A glutamate flanked by histidines, in the HEXXH motif typical of zinc peptidases, marks the site on this target, a peptidase M1 membrane alanine aminopeptidase domain-containing protein from Chloroflexota. The binder is a nanobody.

Target: MTYDLYGPDTGQYGAPVAVMLESVMAHEVAHQWFYNLVGNDQIEQPWLDESLAQFATWQYYADRYGLGAANGFKASLDARWARVENADIKVGQPVSAYTAKEYSAIAYGRGALFFFALRDQMGQEKFDTFMQDYSRQYAWDIATTDGLKSLAEKDCGCDLTKLFSEWIYAK

Starting nanobody: QVQLQESGGGLVQPGGSLRLSCAASGDILRFEAMGWYRQSPGKQRELVATILLFGRPAHVYSVKGRFTISRENAKNAWYLQMNSLKPEDTGVYYCHALDFDDNESWGQGTQVTVSS

Co-folded model of the target and the binder:
Amino acid sequence: MTYDLYGPDTGQYGAPVAVMLESVMAHEVAHQWFYNLVGNDQIEQPWLDESLAQFATWQYYADRYGLGAANGFKASLDARWARVENADIKVGQPVSAYTAKEYSAIAYGRGALFFFALRDQMGQEKFDTFMQDYSRQYAWDIATTDGLKSLAEKDCGCDLTKLFSEWIYAK
Amino acid sequence: QVQLQESGGGLVQPGGSLRLSCAASGDILRFEAMGWYRQSPGKQRELVATILLFGRPAHVYSVKGRFTISRENAKNAWYLQMNSLKPEDTGVYYCHALDFDDNESWGQGTQVTVSS
């Protein structure tokens, strides 16, 4: 993450430090829900907390400052995946499947972008229900990628196999 | 540009501990990611642990609970504390840094040998 993360052509000196600090703080606050409350295996399935914390940061900007600010943060997620040239590197892999560059691009970038695609497929209302159910069902418990998929499918009444194979599952 | 120098490797018995250090010639706050890789005999170099500038440490499963990456910004350094060492941890350990312009820097490597 850089001081100019939310501006496509700003240098490090042009990036608002307050914007960077706020996004980092929102991400770390989101980890109170997505790791501390809803646990996951951070080694085998790191995307479950890191990607959700990034998506929750987008939601924070949308709620607090509106869609314009949220679009800026979303552009930073696009930029993370672009660092690996938008390579088709699956999100649901263990840490050992990634270089450090890929880990940053995928767990913090592409994985967060998956939740936009999931929301588009489920629809906003069912996606919101799913996010609430996910937090409640796995409160003080351990979530898995398969568990997340099954719950999302239950809440939308739809088959998400193709979406997960395109973004999440390595095979 | 930025030079990285590992230290702290050596020969140790199974169950022992080592602490690797990576000293950078410049300000490590310019790195997005700092990490450690290792190359075991006959194998390719693999990620062991990484820490993002404002992120949490990530470790691979084979070192879970035994190795801890940390950094010390004031000294422009990061570390790998290796406890409960096993023969399969034997290899050359490389420190690695990735900046925000996708430039990567590597140390020259430090040998870690775990044998009785």

All structures and outcomes here come from computation, and none is an experimental measurement. Residues are numbered sequentially along each chain, not by an antibody scheme. Every mutation is in the binder, and each trial is compared with the reference, the best design so far.

## Trial 1: positions 58 and 102

What do A58->D and D102->Q do together? A58 in CDR2 rests against target V95 and Y103, while D102 in CDR3 forms salt bridges with target R83 and K101.

Prediction: The pair is strongly disfavored by the calculation, which finds no reliable placement for the binder. A charge pressed against a nonpolar patch could be costly, but this trial cannot separate the two mutations.

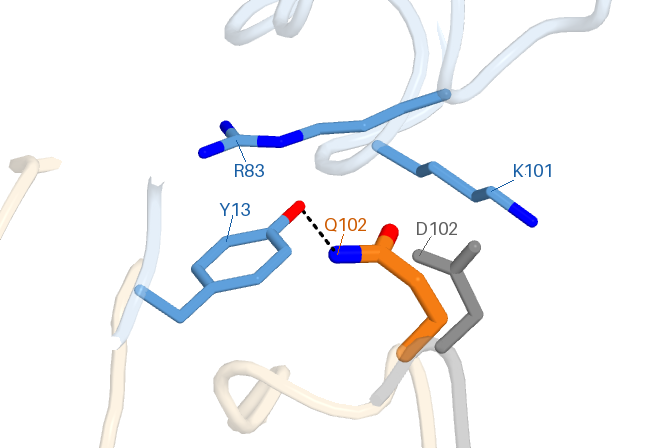
D102->Q near target Y13, R83 and K101, with the old side chain gray, the new one orange and target residues blue. Here and below, any dashes link polar atoms that lie close in one sampled model; the text follows the consensus of the predictions, so the two can differ.

## Trial 2: position 102

What happens with D102->Q alone, replacing the aspartate that pairs with target R83 and K101?

Prediction: This design is superior by the score and becomes the reference. Q102 lies against both residues without salt bridges. Binder L29 gains a backbone hydrogen bond to target Y13, which binder F54 now touches too, while binder D99 loses its backbone bond to target R83. A neutral amide may let the loops settle differently. The result also points to A58->D as the problem in trial 1.

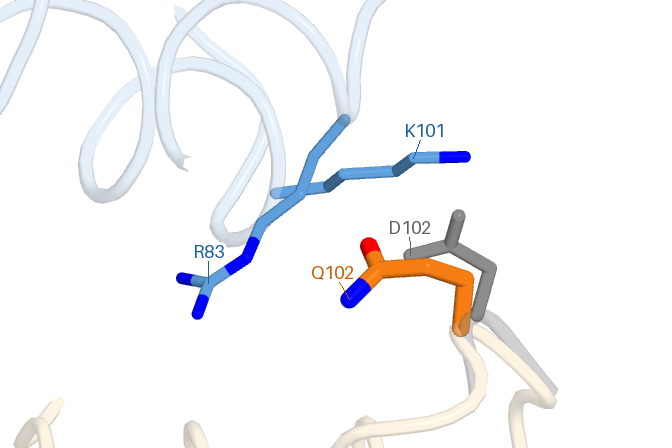
D102->Q beside target R83 and K101.

## Trial 3: position 56

How does R56->Q fare? This CDR2 arginine forms a salt bridge with target E28, the motif glutamate, and leans on target H31.

Prediction: The calculation disfavors it. Q56 touches target H31, Y35 and Q42 and makes a backbone hydrogen bond with target E50, but the salt bridge is gone. Binder F54 also trades target M20 for H27 and Y108. The added contacts probably cannot replace a positive charge in this acidic pocket.

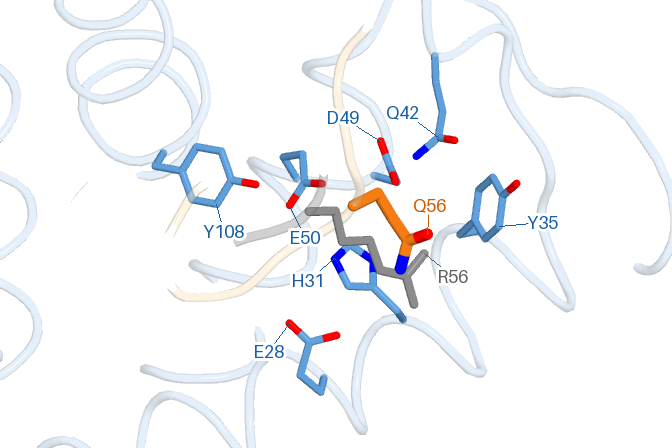
R56->Q among target E28, H31, Y35, Q42 and E50.

## Trial 4: positions 29, 58 and 102

What comes of L29->N, A58->F and Q102->Y? L29 in CDR1 has a backbone hydrogen bond with target Y13, A58 meets target V95 and Y103, and Q102 touches target R83 and K101.

Prediction: The variant is far inferior by the score, with no dependable pose. A phenyl ring may not fit where alanine sits, although the other mutations could contribute.

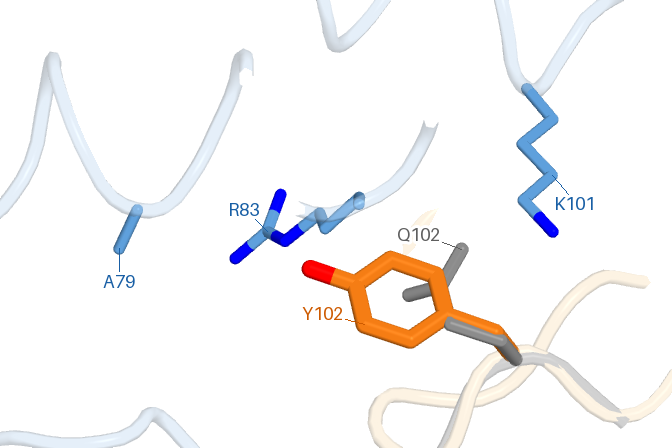
Q102->Y, laid onto the reference pose, near target A79, R83 and K101.

## Trial 5: positions 53 and 98

What follows from L53->N with L98->I? L53 in CDR2 contacts target Y13, and L98 in CDR3 contacts target K101.

Prediction: The pair is disfavored by the calculation. I98 still meets target K101, but N53 has no lasting partner. Binder L29 and F54 also lose target Y13, though binder E32 gains a hydrogen bond to it. Either that rearrangement or isoleucine's different branching could be responsible.

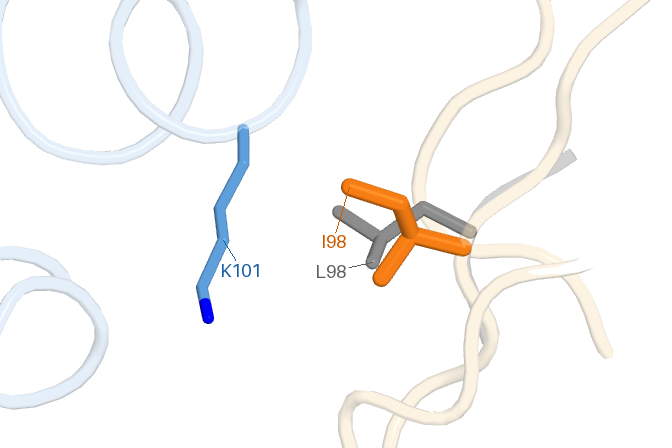
L98->I beside target K101.

## Trial 6: positions 52 and 59

How do L52->W and H59->V, both in CDR2, affect the design? L52 nestles against target Y103, S104 and Y108, while H59 only grazes target I43 and V95.

Prediction: By the score the result is much inferior, and the complex cannot be modelled with confidence. Tryptophan is plausibly too large for the leucine's niche, but H59->V is not tested separately.

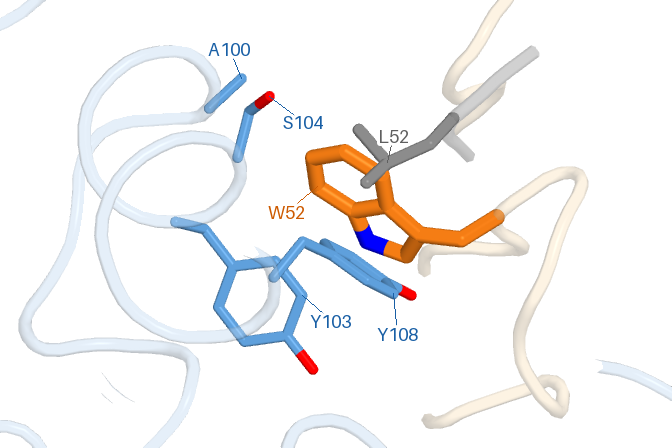
L52->W among target A100, Y103, S104 and Y108.

## Trial 7: positions 54 and 100

What is the effect of F54->L and F100->V? F54 in CDR2 covers target Y13, M20 and V24, and F100 in CDR3 also touches target Y13.

Prediction: The calculation disfavors this variant. L54 retains only target V24, and V100 makes no stable contact. Leucine probably covers too little of the hydrophobic surface, though the share due to each mutation is unknown.

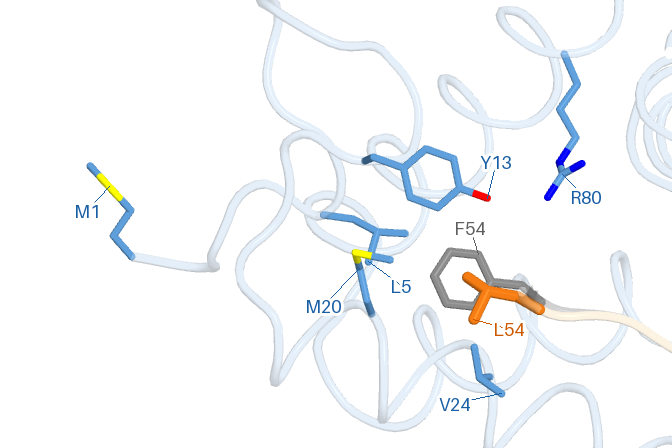
F54->L near target Y13, M20 and V24.

## Trial 8: positions 53, 56 and 98

What happens when L53->G, R56->K and L98->I are combined? L53 touches target Y13, R56 engages target E28 and H31, and L98 lies along target K101.

Prediction: The combination is heavily disfavored by the calculation and yields no trustworthy pose. Lysine keeps the charge but lacks arginine's flat hydrogen-bonding head, and glycine may loosen CDR2. No single mutation can be blamed.

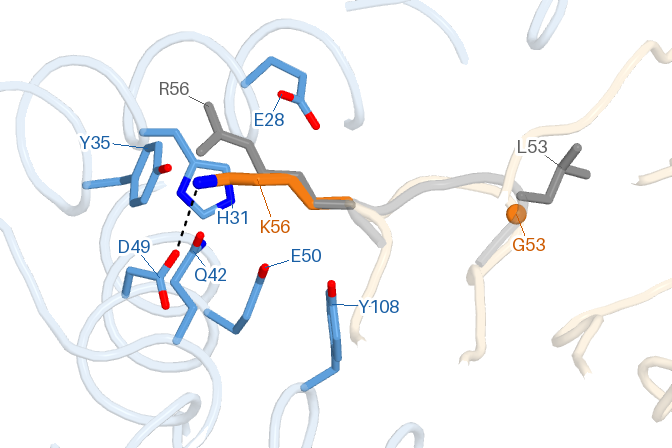
R56->K and L53->G, with target E28, H31, E50 and Y108.

## Trial 9: positions 52 and 55

How does CDR2 respond to L52->F and G55->Q? L52 sits against target Y103, S104 and Y108, and G55 just brushes target Y108.

Prediction: This design is far inferior by the score. F52 keeps target Y103 and S104 but loses Y108. Q55 touches target Y108 and hydrogen-bonds to target R80 and S104. The binder shifts, and its V60 leaves target V95, suggesting that the added bulk displaces the loop despite the new bonds.

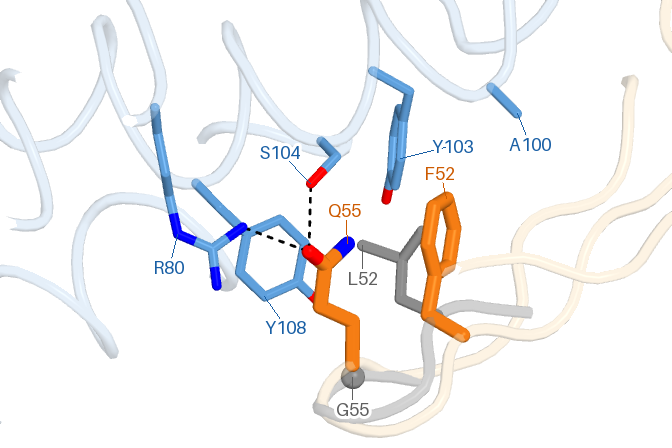
L52->F and G55->Q among target R80, Y103, S104 and Y108.

## Trial 10: positions 29, 53 and 98

What do L29->F, L53->T and L98->F bring? The backbone of L29 and the side chain of L53 meet target Y13, while L98 meets target K101.

Prediction: The score is about level, so the reference stays. F29 finds target V17 and F98 spans target A100 and K101, whereas T53 has no persistent contact. Gains and losses may cancel, or these positions may simply be tolerant.

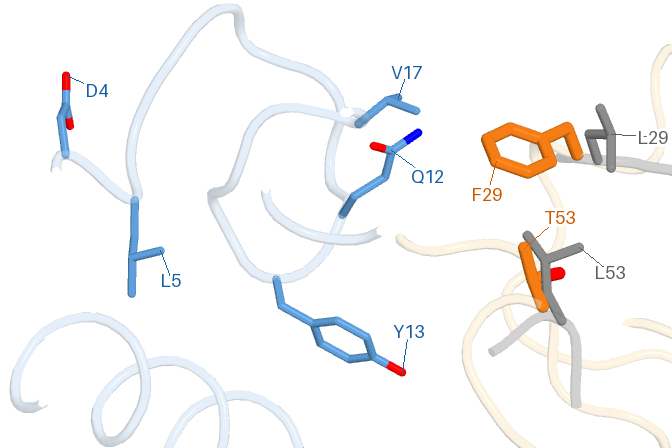
L29->F and L53->T near target Q12, Y13 and V17.

## Trial 11: position 56

What does R56->L do, putting a hydrocarbon where arginine pairs with target E28 and rests on target H31?

Prediction: The calculation disfavors it by a wide margin. L56 touches target H31 and Y35 and makes a backbone hydrogen bond with target E50, but cannot form the salt bridge. Binder F54 leaves target Y13 and M20. Together with R56->Q, this suggests that the pocket needs a positive charge and suits a nonpolar group especially poorly.

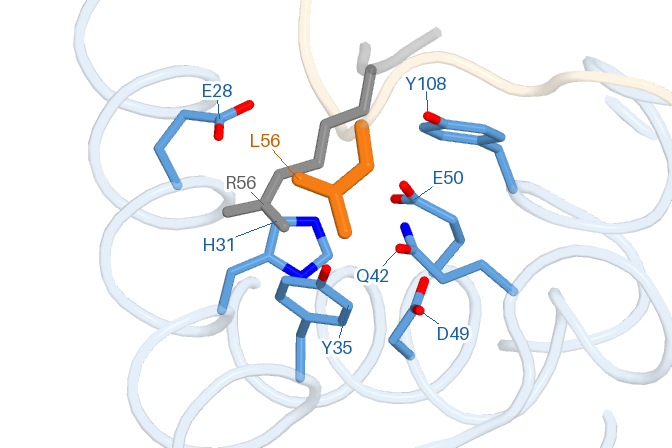
R56->L among target E28, H31, Y35 and E50.

## Trial 12: positions 29, 32 and 56

How do L29->W, E32->Q and R56->Y fare? L29 has its backbone bond with target Y13. E32 in CDR1 pairs with target R83 and hydrogen-bonds to target S104, and R56 engages target E28 and H31.

Prediction: The variant is greatly inferior by the score, and its placement is uncertain. Two salt-bridging charges disappear at once. Earlier trials make the loss of R56 a likely cause, without clearing the other mutations.

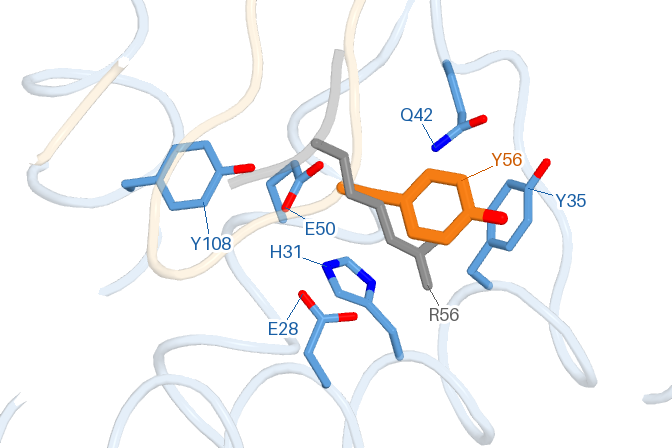
R56->Y near target E28, H31, E50 and Y108.

## Trial 13: positions 33 and 54

What results from A33->P with F54->W? A33 in CDR1 hardly reaches target A100, and F54 lies on target Y13, M20 and V24.

Prediction: The pair is favored by the calculation, and both mutations enter the reference. P33 contacts target A100, K101 and S104, and W54 contacts target V24 and Y108. Binder framework residues Y37 and L47 also close on target A100, while binder E32 exchanges its bonds with target R83 and S104 for a backbone bond to R83. Proline may stiffen CDR1 and tryptophan offers more surface, but the credit cannot be divided.

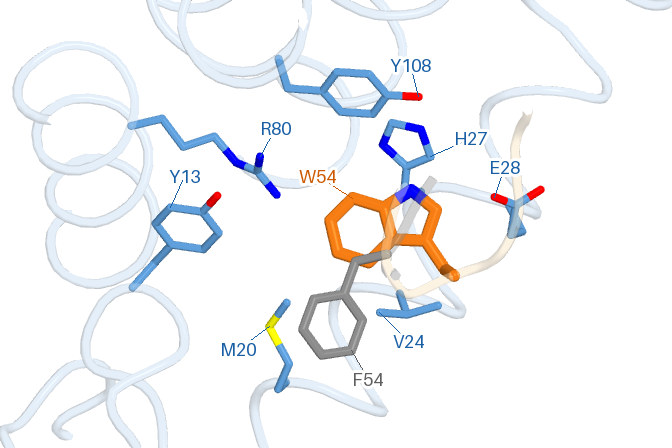
F54->W near target Y13, M20, V24 and Y108.

## Trial 14: positions 29 and 103

What do L29->S and N103->K change? L29 now has a backbone hydrogen bond with target Q12, and binder N103 in CDR3 has no regular target contact.

Prediction: The calculation strongly disfavors the pair. S29 touches target Y6, and K103 stays unengaged. In CDR3, D99 and Q102 lose hydrogen bonds to target R83, and F100 loses target Y13. The lysine may disturb this loop near a positively charged target patch, though the contacts do not establish that.

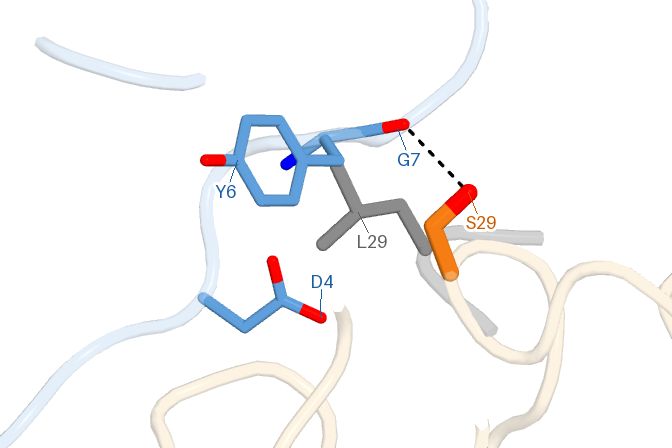
L29->S near target D4, Y6 and G7.

## Trial 15: positions 29, 55 and 100

What about L29->S with G55->S and F100->G? L29 bonds through its backbone to target Q12, G55 has no consistent contact, and F100 rests on target Q12 and Y13.

Prediction: This variant is superior by the score, and all three mutations are carried forward. S29 and G100 make no lasting contacts, and S55 only skims target E28. Elsewhere, binder R30 hydrogen-bonds to the backbone of target A15, binder E32 regains its salt bridge with target R83, and binder L53 meets target V24, though a few other contacts lapse. Shedding bulky side chains may let the binder reseat. Because L29->S is tolerated here, N103->K is the likelier culprit in trial 14.

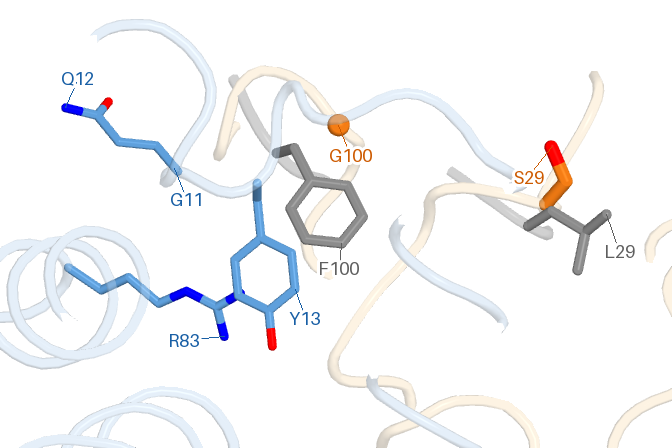
F100->G and L29->S near target Q12, Y13 and R83.

## Trial 16: positions 30 and 32

How do R30->K and E32->L affect CDR1? R30 hydrogen-bonds to the backbone of target A15, and E32 forms salt bridges with target R80 and R83.

Prediction: The pair is sharply disfavored by the calculation, and no credible pose emerges. Leucine would leave two target arginines without their acidic partner, a plausible cause, although the lysine may also matter.

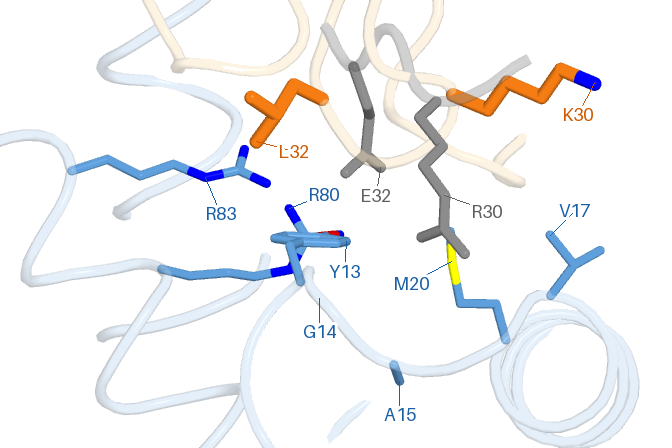
R30->K and E32->L, laid onto the reference pose, near target A15, R80 and R83.

## Trial 17: position 102

What does Q102->G do, removing the side chain of a residue that hydrogen-bonds to target R83?

Prediction: The calculation has no clear preference, and the reference is kept. G102 makes only glancing contact with target R83, so the hydrogen bond appears to add little. The gain in trial 2 may have come more from removing aspartate than from adding glutamine.

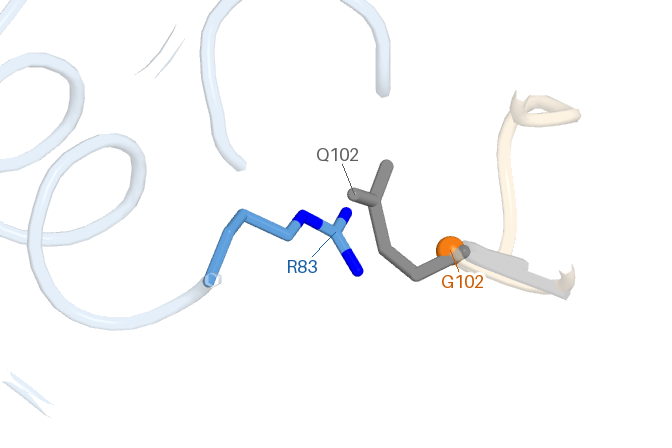
Q102->G beside target R83.

## What the predictions favor

The best design comes from trial 15 and carries L29->S, A33->P, F54->W, G55->S, F100->G and D102->Q. It is far superior to the start by the score, and its interface is modelled with confidence.

Final nanobody: QVQLQESGGGLVQPGGSLRLSCAASGDISRFEPMGWYRQSPGKQRELVATILLWSRPAHVYSVKGRFTISRENAKNAWYLQMNSLKPEDTGVYYCHALDGDQNESWGQGTQVTVSS

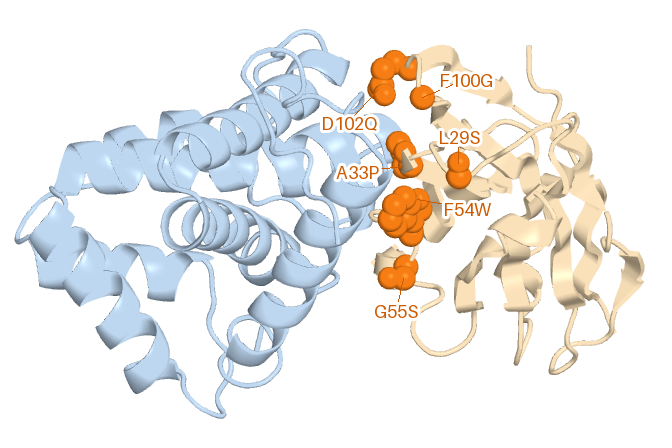
The final complex, with the target pale blue, the binder pale orange and side chains that differ from the start as orange spheres.

The predictions favor an interface centered on CDR2. The clearest evidence is for arginine at binder position 56, which in the final model pairs with target E28 and E50 and hydrogen-bonds to target H31. Around it, they favor a large aromatic at 54 against target M20, L21 and V24, leucine at 52 against target Y103, S104 and Y108, and a small alanine at 58 against target V95 and Y103.

In CDR1, the favored design places acidic E32 opposite target R80 and R83, R30 by the backbone of target A15, and compact P33 on target A100, which binder Y37 and L47 also contact. Binder positions 29, 55 and 100 can be small, and 102 does well with neutral glutamine or glycine.

The predictions argue most directly against neutral replacements at binder position 56. Evidence from combined mutations also warns against aromatics at 52, charge or bulk at 58, an uncharged residue at 32, and lysine at 103.